Interviewer: The target is the site-specific recombinase XerD from Alphaproteobacteria, possibly a single domain of it: MATLPIDRPVSPLRQRMIDDMTMRAMRSRTQHDYVRHVRAFAAFLRRSPDTATAEDVRRFQLHQREHGVGESVINGSVSALRFLFDVTLERPDLSRRPVLAHRPRSCLTY

The starting nanobody, numbered sequentially along its chain, is: DVQLQESGGGLVQAGGSLRLSCAASGSILGLYEPGWWRQAPGKEREFVARIRNGGDIKLADSVKGRFTISIDSAENTLALQMNRLKPEDTAVYYCFAITFDNYWGQGTQVTVSS

This is the structural model for those sequences.
């Protein structure tokens, strides 16, 4: 159980994800980045991420693009969400849903 | 982000009852451990009650037998029924919930006069 102060309840899902990343020897910076990305997804959902659906993931990525989120941030969120769904939530059906944002610029010459 | 808004606080004589309500901007059934905390003057915020998905309820020992927590899914609200109120129950009561982060309401004052 987390050792956080009693007046700051801990999200069990967040703690489970942190534990999963630690067991895989992920670097502290990467863990912080993944947590930050999942927090943004949860804020978008207004629900716990374990309740997410494929449509929720689609809507989140559309929301990111509509709000001018950069491609590197979108791709970082893909990595974080794939980890969350595949490892922590054991939802491989959802882990393949996040789509990388990168597109070759050579295809848009005008 | 989740927004939580409390209502139903007020002044009541000892032995009386109040019912607090908390409205959520997202689905309350999608929240983890929605519940109530309280803070009396000069004290730290303390746990009062929470209800998990599936109906598992936990109450603080100081309120067992007097307080009841419930979810009204049709109205998308969390309720706290407070009976046999004591002056020691005087506090600001906060609605609380978790998704990946913690969310707090702004609080509603409950004052129990002797």
């Amino acid at each position: 159980m987390a050792t956080l102060p009693i007046d700051r309840p801990v999200s069990p899902l967040r703690q489970r994800m942190i534990d999963d990343m630690t067991m895989r020897a992920m670097r502290s910076r990467t863990q912080h980045d993944y947590v930050r990305h999942v927090r943004a997804f949860a804020a978008f959902l207004r629900r716990s991420p374990d309740t997410a659906t494929a449509e929720d993931v689609r809507r989140f990525q559309l929301h990111q693009r509509e709000h001018g989120v950069g491609e590197s941030v979108i791709n970082g969120s893909v990595s974080a969400l794939r980890f969350l769904f595949d490892v922590t939530l054991e939802r491989p059906d959802l882990s393949r849903r996040p789509v990388l944002a990168h597109r070759p610029r050579s295809c848009l010459t005008y | 982000d989740v927004q939580l808004q409390e209502s139903g606080g007020g002044l009541v004589q000892a032995g009386g009852s109040l019912r607090l309500s908390c409205a959520a901007s997202g689905s309350i059934l999608g929240l983890y451990e929605p519940g109530w905390w309280r803070q009396a003057p000069g004290k730290e915020r303390e746990f009062v009650a929470r209800i998990r998905n599936g109906g598992d309820i936990k109450l603080a020992d100081s309120v067992k037998g007097r307080f009841t927590i419930s979810i009204d899914s049709a109205e998308n609200t969390l309720a706290l029924q407070m009976n046999r109120l004591k002056p020691e129950d005087t506090a600001v009561y906060y609605c609380f919930a978790i998704t990946f982060d913690n969310y707090w309401g702004q609080g509603t004052q409950v004052t129990v006069s002797s």

Designer: All the structures and binding effects here are computed predictions, and none is a laboratory measurement.

Interviewer: The first step is F100->A, in the binder's CDR3. Does it loosen the predicted hold on the target?

Designer: Yes, the predicted hold is reduced. The binder's F100 nestles among the target's L13, R14, M17, V35, V38, R39 and P49, a helical pocket of hydrophobic groups and arginine stems. With alanine, no reliable bound arrangement emerges, probably because a methyl group leaves that pocket empty. We keep the starting design.

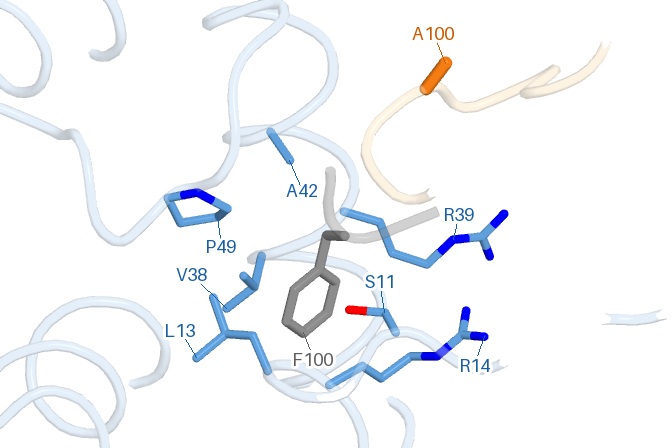
F100->A overlaid on the earlier pose near target L13, R14, V38 and R39, with the old side chain gray, the new one orange and target residues blue. These views use one predicted model apiece and draw its polar contacts as dashes; the text counts only contacts that most of the models share.

Interviewer: Does G30->Q, in CDR1, leave predicted binding unchanged?

Designer: No, predicted binding goes down. G30 makes a backbone-to-backbone hydrogen bond with S48 in a target loop, while the glutamine variant cannot be placed with confidence. Having no side chain may help glycine approach that closely, so it stays.

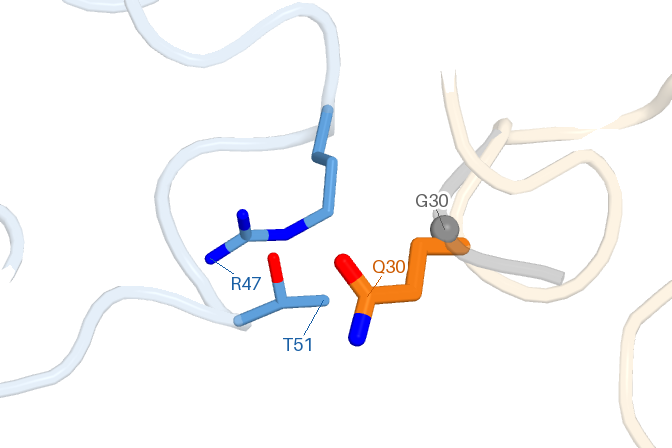
G30->Q overlaid on the earlier pose, beside target R47 and T51.

Interviewer: Is modelled binding impaired by N53->R, in CDR2?

Designer: Not at all; it's predicted to be enhanced. The asparagine has no lasting contact with the target, whereas the longer, positively charged arginine forms a salt bridge with the target's D50. That pairing likely explains the gain, and this design becomes the current lead.

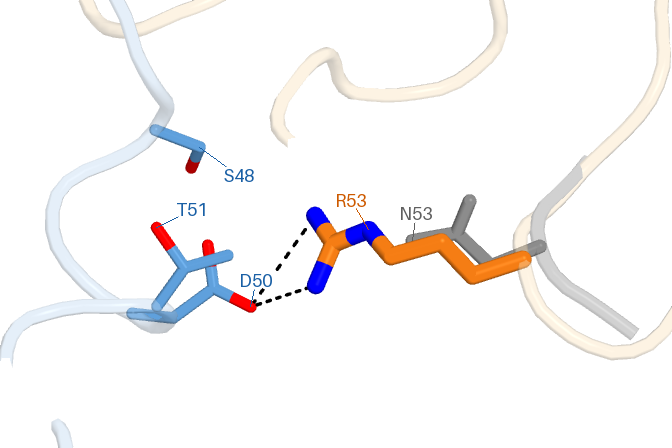
N53->R with target S48, D50 and T51.

Interviewer: What's the predicted effect of R53->K on binding?

Designer: Negative. Lysine still makes the salt bridge to the target's D50, so the contacts don't explain the drop. Arginine's broad guanidinium can offer a carboxylate more hydrogen bonds, but that is only a possible reason. The current lead keeps R53.

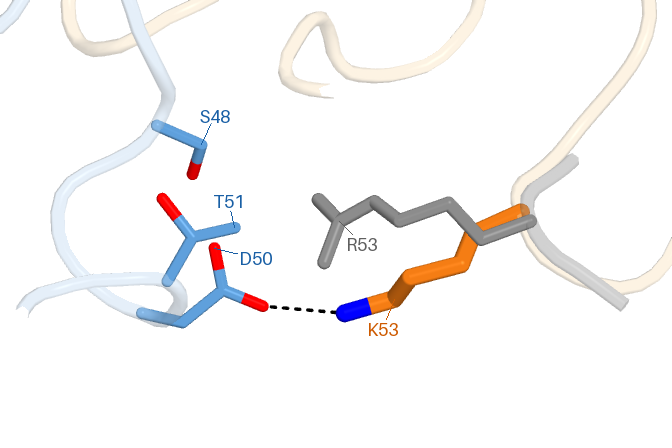
R53->K with target S48, D50 and T51.

Interviewer: Does R53->Y reduce the expected hold?

Designer: Yes, the expected hold is greatly reduced. Arginine's bridge to the target's D50 gives way to a complex with no dependable arrangement. Tyrosine has no charge to offer, and its rigid ring may also fit poorly. R53 stays.

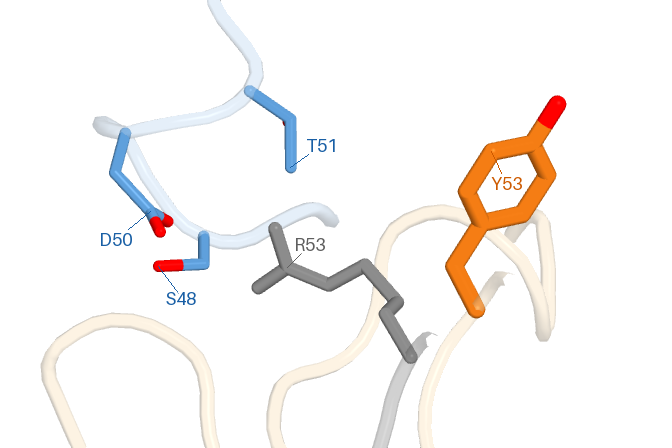
R53->Y near target S48, D50 and T51.

Interviewer: Does F100->H leave computed binding where it is?

Designer: No, computed binding falls sharply. In the current lead, F100 fills its pocket while its backbone hydrogen-bonds to the target's S11 and R14. With histidine, the binder's position becomes uncertain. A smaller, polar ring probably suits those greasy walls badly, so we keep phenylalanine.

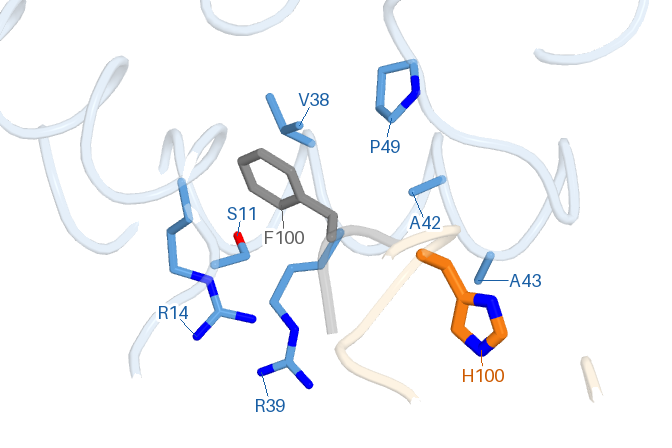
F100->H near target R14, V38, R39 and P49.

Interviewer: Is predicted binding impaired by R53->H?

Designer: Yes, it's predicted to be impaired. Histidine, shorter and mostly neutral, loses the salt bridge to the target's D50 and finds no stable partner. The binder's Y32 picks up a hydrogen bond to D50, but that apparently doesn't compensate. The current lead stands.

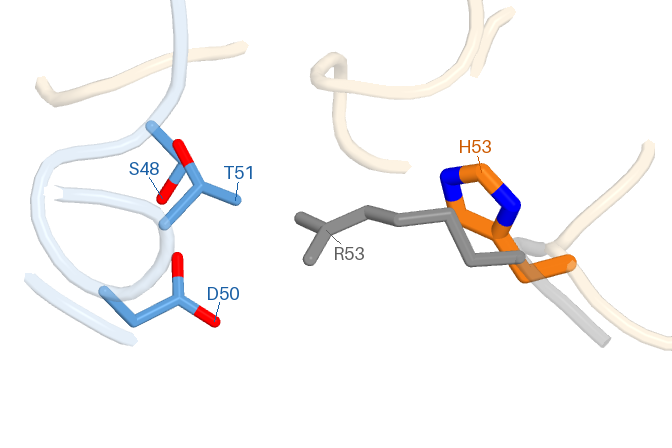
R53->H with target S48, D50 and T51.

Interviewer: How would you sum up the modelled effect of K58->M, in CDR2?

Designer: Neutral. The lysine makes no consistent contact, and methionine leans against the target's I6. The two hydrophobic side chains are compatible, but a touch at the edge of the site seems to add little. We retain K58.

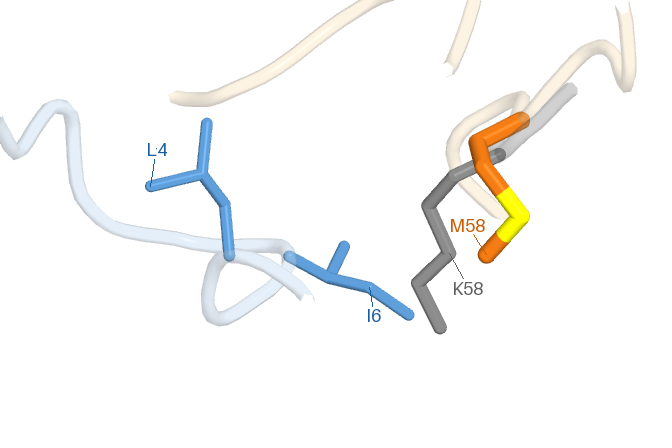
K58->M with target L4 and I6.

Interviewer: Does R52->N, also in CDR2, weaken the predicted hold?

Designer: No, the predicted hold is essentially unaffected. Neither residue engages the target steadily, which probably explains the tolerance. The binder's S27 comes to rest against the target's R47, with no clear benefit, and R52 stays.

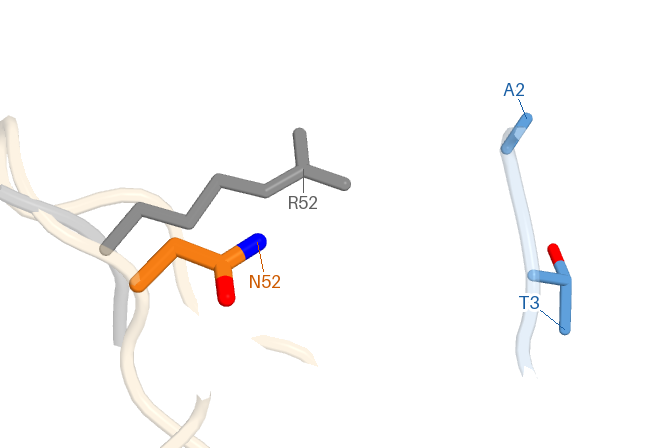
R52->N with target A2 and T3.

Interviewer: Does I98->P, in CDR3, leave expected binding unchanged?

Designer: No, expected binding goes up. Isoleucine lies against the target's S11, while proline meets P12. The binder's Y32 gains contact with the target's L13 and D50 and a hydrogen bond to R16. Meanwhile, the binder's D1 loses its backbone hydrogen bond to the target's A43, and its V2 leaves the target's R46. Proline restricts the backbone and may hold CDR3 in a shape that seats the binder better. This becomes the current lead.

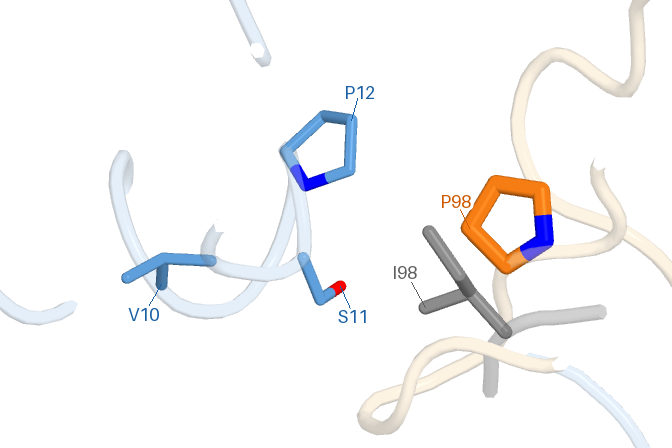
I98->P with target V10, S11 and P12.

Interviewer: Does computed binding suffer with G30->R?

Designer: Yes, computed binding is impaired. The backbone hydrogen bond to the target's S48 survives, but the new side chain lies along the target's R47, bringing positive charges together. Repulsion may contribute, though neutral glutamine also does worse, so a long side chain may itself be unwelcome. G30 stays.

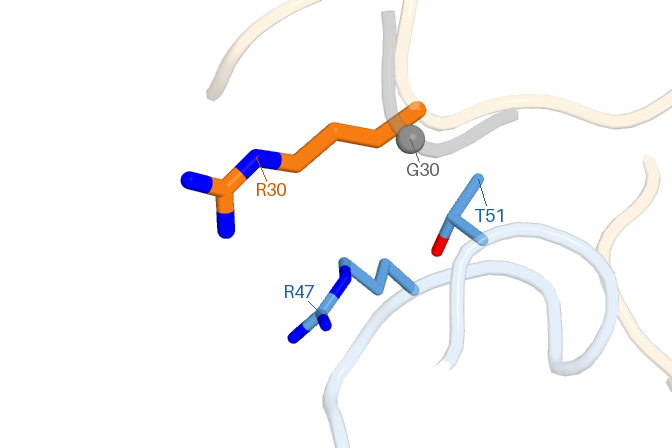
G30->R with target R47 and T51.

Interviewer: In brief, what's the predicted effect of F100->R?

Designer: Strongly negative. Phenylalanine occupies the pocket with a backbone hydrogen bond to the target's R14, whereas arginine yields no trustworthy placement. It would presumably bury a positive charge among hydrophobic residues, beside the target's own R14 and R39. We keep F100.

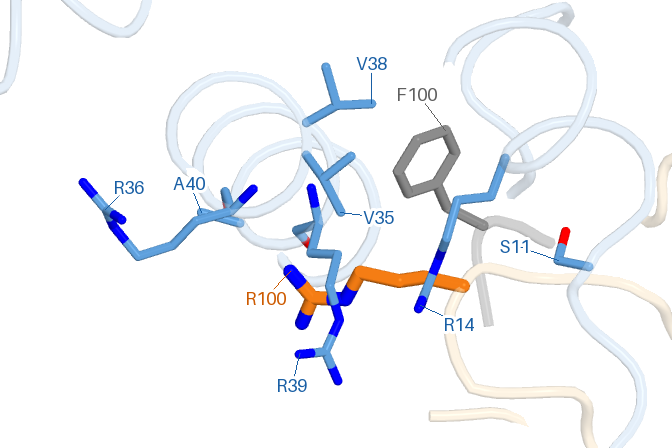
F100->R overlaid on the earlier pose, near target R14, V35, V38 and R39.

Interviewer: Does N102->A, in CDR3, reduce the modelled hold?

Designer: No, the modelled hold becomes much firmer. Asparagine hydrogen-bonds to the backbone of the target's P9 and presses against S11. Alanine only grazes both, and the binder's P98 now reaches S11 as well. The contacts alone don't explain so large a gain, but a smaller residue may let the loop settle better. This is now the current lead.

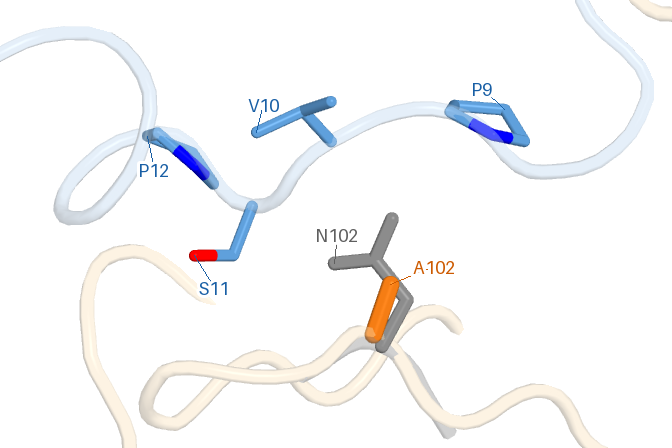
N102->A with target P9, V10, S11 and P12.

Interviewer: Is predicted binding the same after T99->F, in CDR3?

Designer: No, predicted binding drops steeply. Threonine sits against the target's R47 and S48. Phenylalanine keeps those contacts, reaches A42 and adds a backbone hydrogen bond to S48, but the neighbouring F100 loses its backbone hydrogen bond to the target's R14. The extra bulk may shift F100 in its pocket. T99 stays.

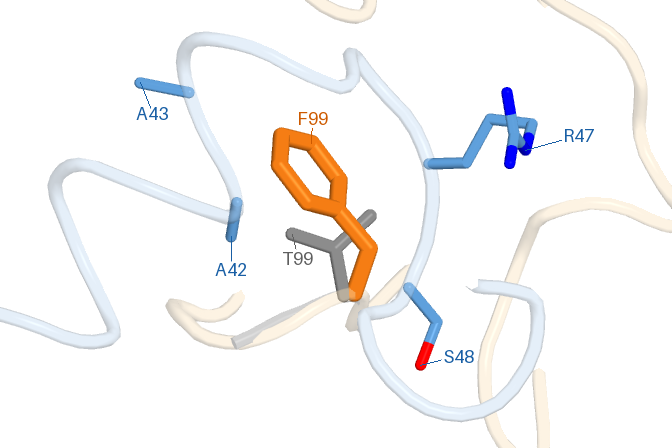
T99->F with target A42, R47 and S48.

Interviewer: Is expected binding impaired by F96->W, at the base of CDR3?

Designer: No, it's expected to be preserved. Phenylalanine rests on the target's P12, and tryptophan spans P9 too. Aromatic faces pair well with proline rings, and either seems adequate here. With no clear gain, we keep F96.

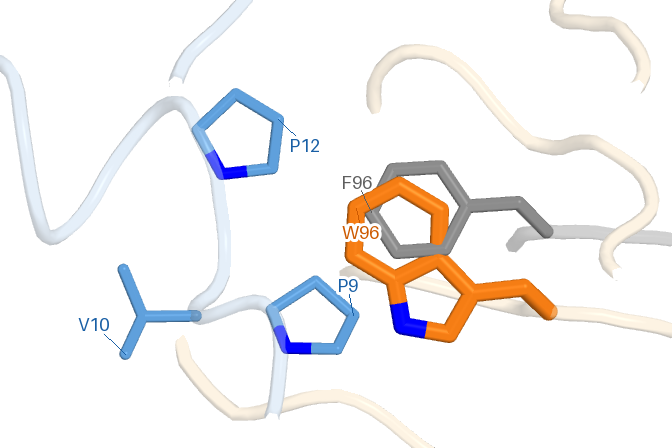
F96->W with target P9, V10 and P12.

Interviewer: What's the computed effect of F100->L on binding?

Designer: Negative. Leucine retains contact with the target's L13, R14, V38 and R39, and the backbone hydrogen bond to R14, but no longer reaches M17, V35 or P49. It appears to have suitable chemistry but too little size to fill the pocket. F100 stays.

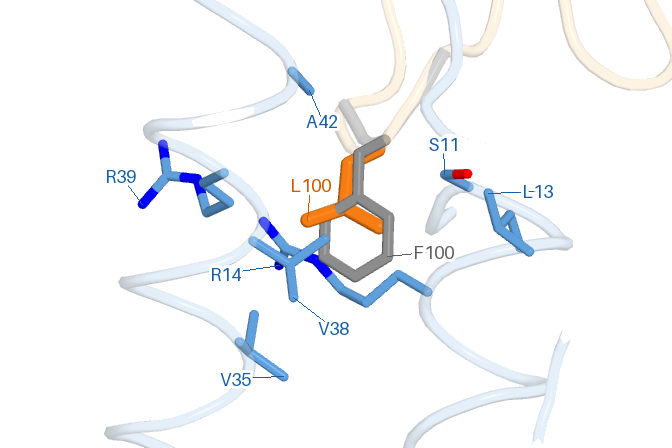
F100->L with target L13, R14, V35, V38 and R39.

Interviewer: Does T99->L lessen the predicted hold?

Designer: Yes, the predicted hold is far weaker. Leucine adds the target's R46 to threonine's contacts with R47 and S48, yet F100 again loses its backbone hydrogen bond to the target's R14. Both larger residues share that loss, which suggests that bulk here disturbs the anchor next door. We retain T99.

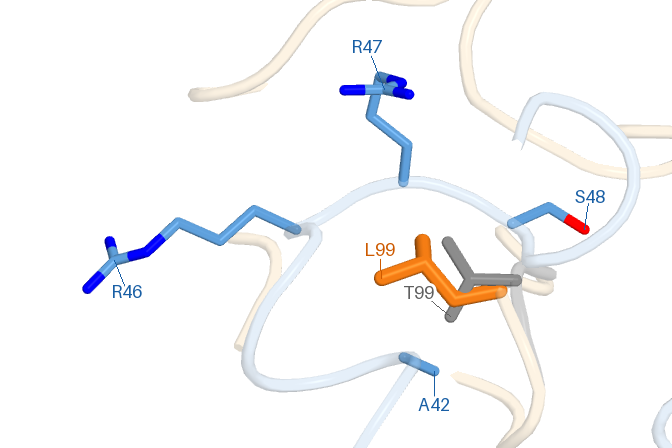
T99->L with target A42, R46, R47 and S48.

Interviewer: With P98 and A102 now in place, does R53->K leave modelled binding unchanged?

Designer: Yes, modelled binding is about the same. Both side chains form the salt bridge with the target's D50. Lysine does worse in the earlier design, so arginine's advantage seems to depend on the rest of the binder, and the contacts don't show why. The current lead keeps R53.

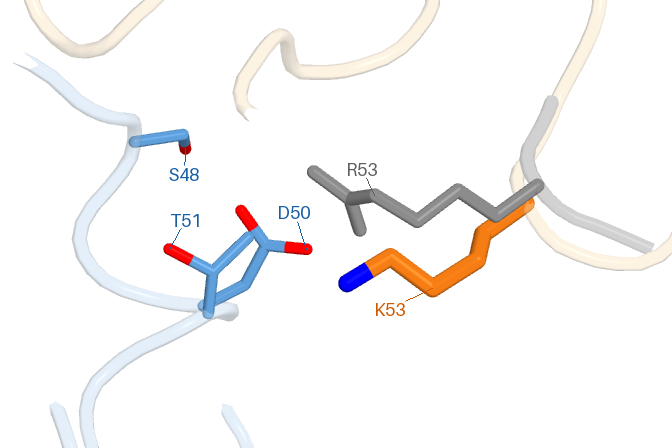
R53->K in the design carrying P98 and A102, with target S48, D50 and T51.

Interviewer: Which design comes out best overall?

Designer: The one carrying N53->R, I98->P and N102->A. It is predicted to bind far better than the start, with a confidently modelled interface. Its sequence is: DVQLQESGGGLVQAGGSLRLSCAASGSILGLYEPGWWRQAPGKEREFVARIRRGGDIKLADSVKGRFTISIDSAENTLALQMNRLKPEDTAVYYCFAPTFDAYWGQGTQVTVSS

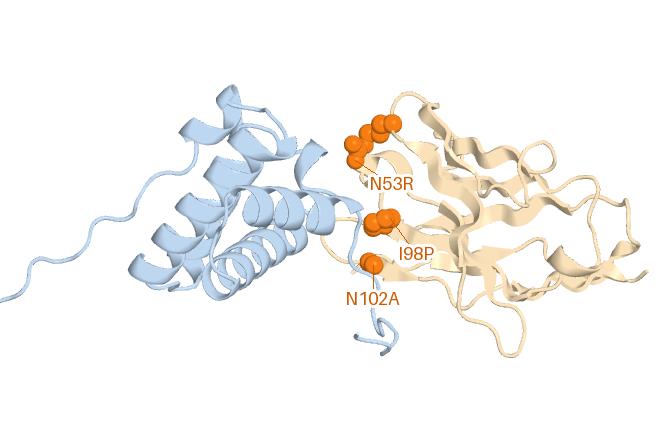
The whole final complex, with the target pale blue, the binder pale orange and the side chains that differ from the start as orange spheres.

Interviewer: So what does this target want from a binder?

Designer: The predictions favor a large, nonpolar aromatic ring at binder position 100, filling the pocket formed by the target's L13, R14, M17, V35, V38, R39 and P49. Phenylalanine beats every smaller, polar or charged replacement tried. Around it, they favor a rigid proline at 98, a compact threonine at 99 and a small alanine at 102. The binder's D101 forms salt bridges with the target's R14 and R39, although no step tests it.

Outside CDR3, they favor a long, positive side chain at binder position 53 to pair with the target's D50, with arginine the more consistent choice, and glycine at 30 beside the target's S48. The binder's Y32, also untested, meets the target's P12, L13, R16 and D50, while the binder's F96 and W104 lay aromatic rings on the target's P12 and P9, respectively. Binder positions 52, 58 and 96 tolerate the edits tried.

The predictions argue against long side chains at 30, uncharged rings at 53 and bulk at 99. They also caution against adding contacts for their own sake: larger residues at 99 touch more of the target and fare far worse, while alanine at 102 gives up a hydrogen bond and fares far better.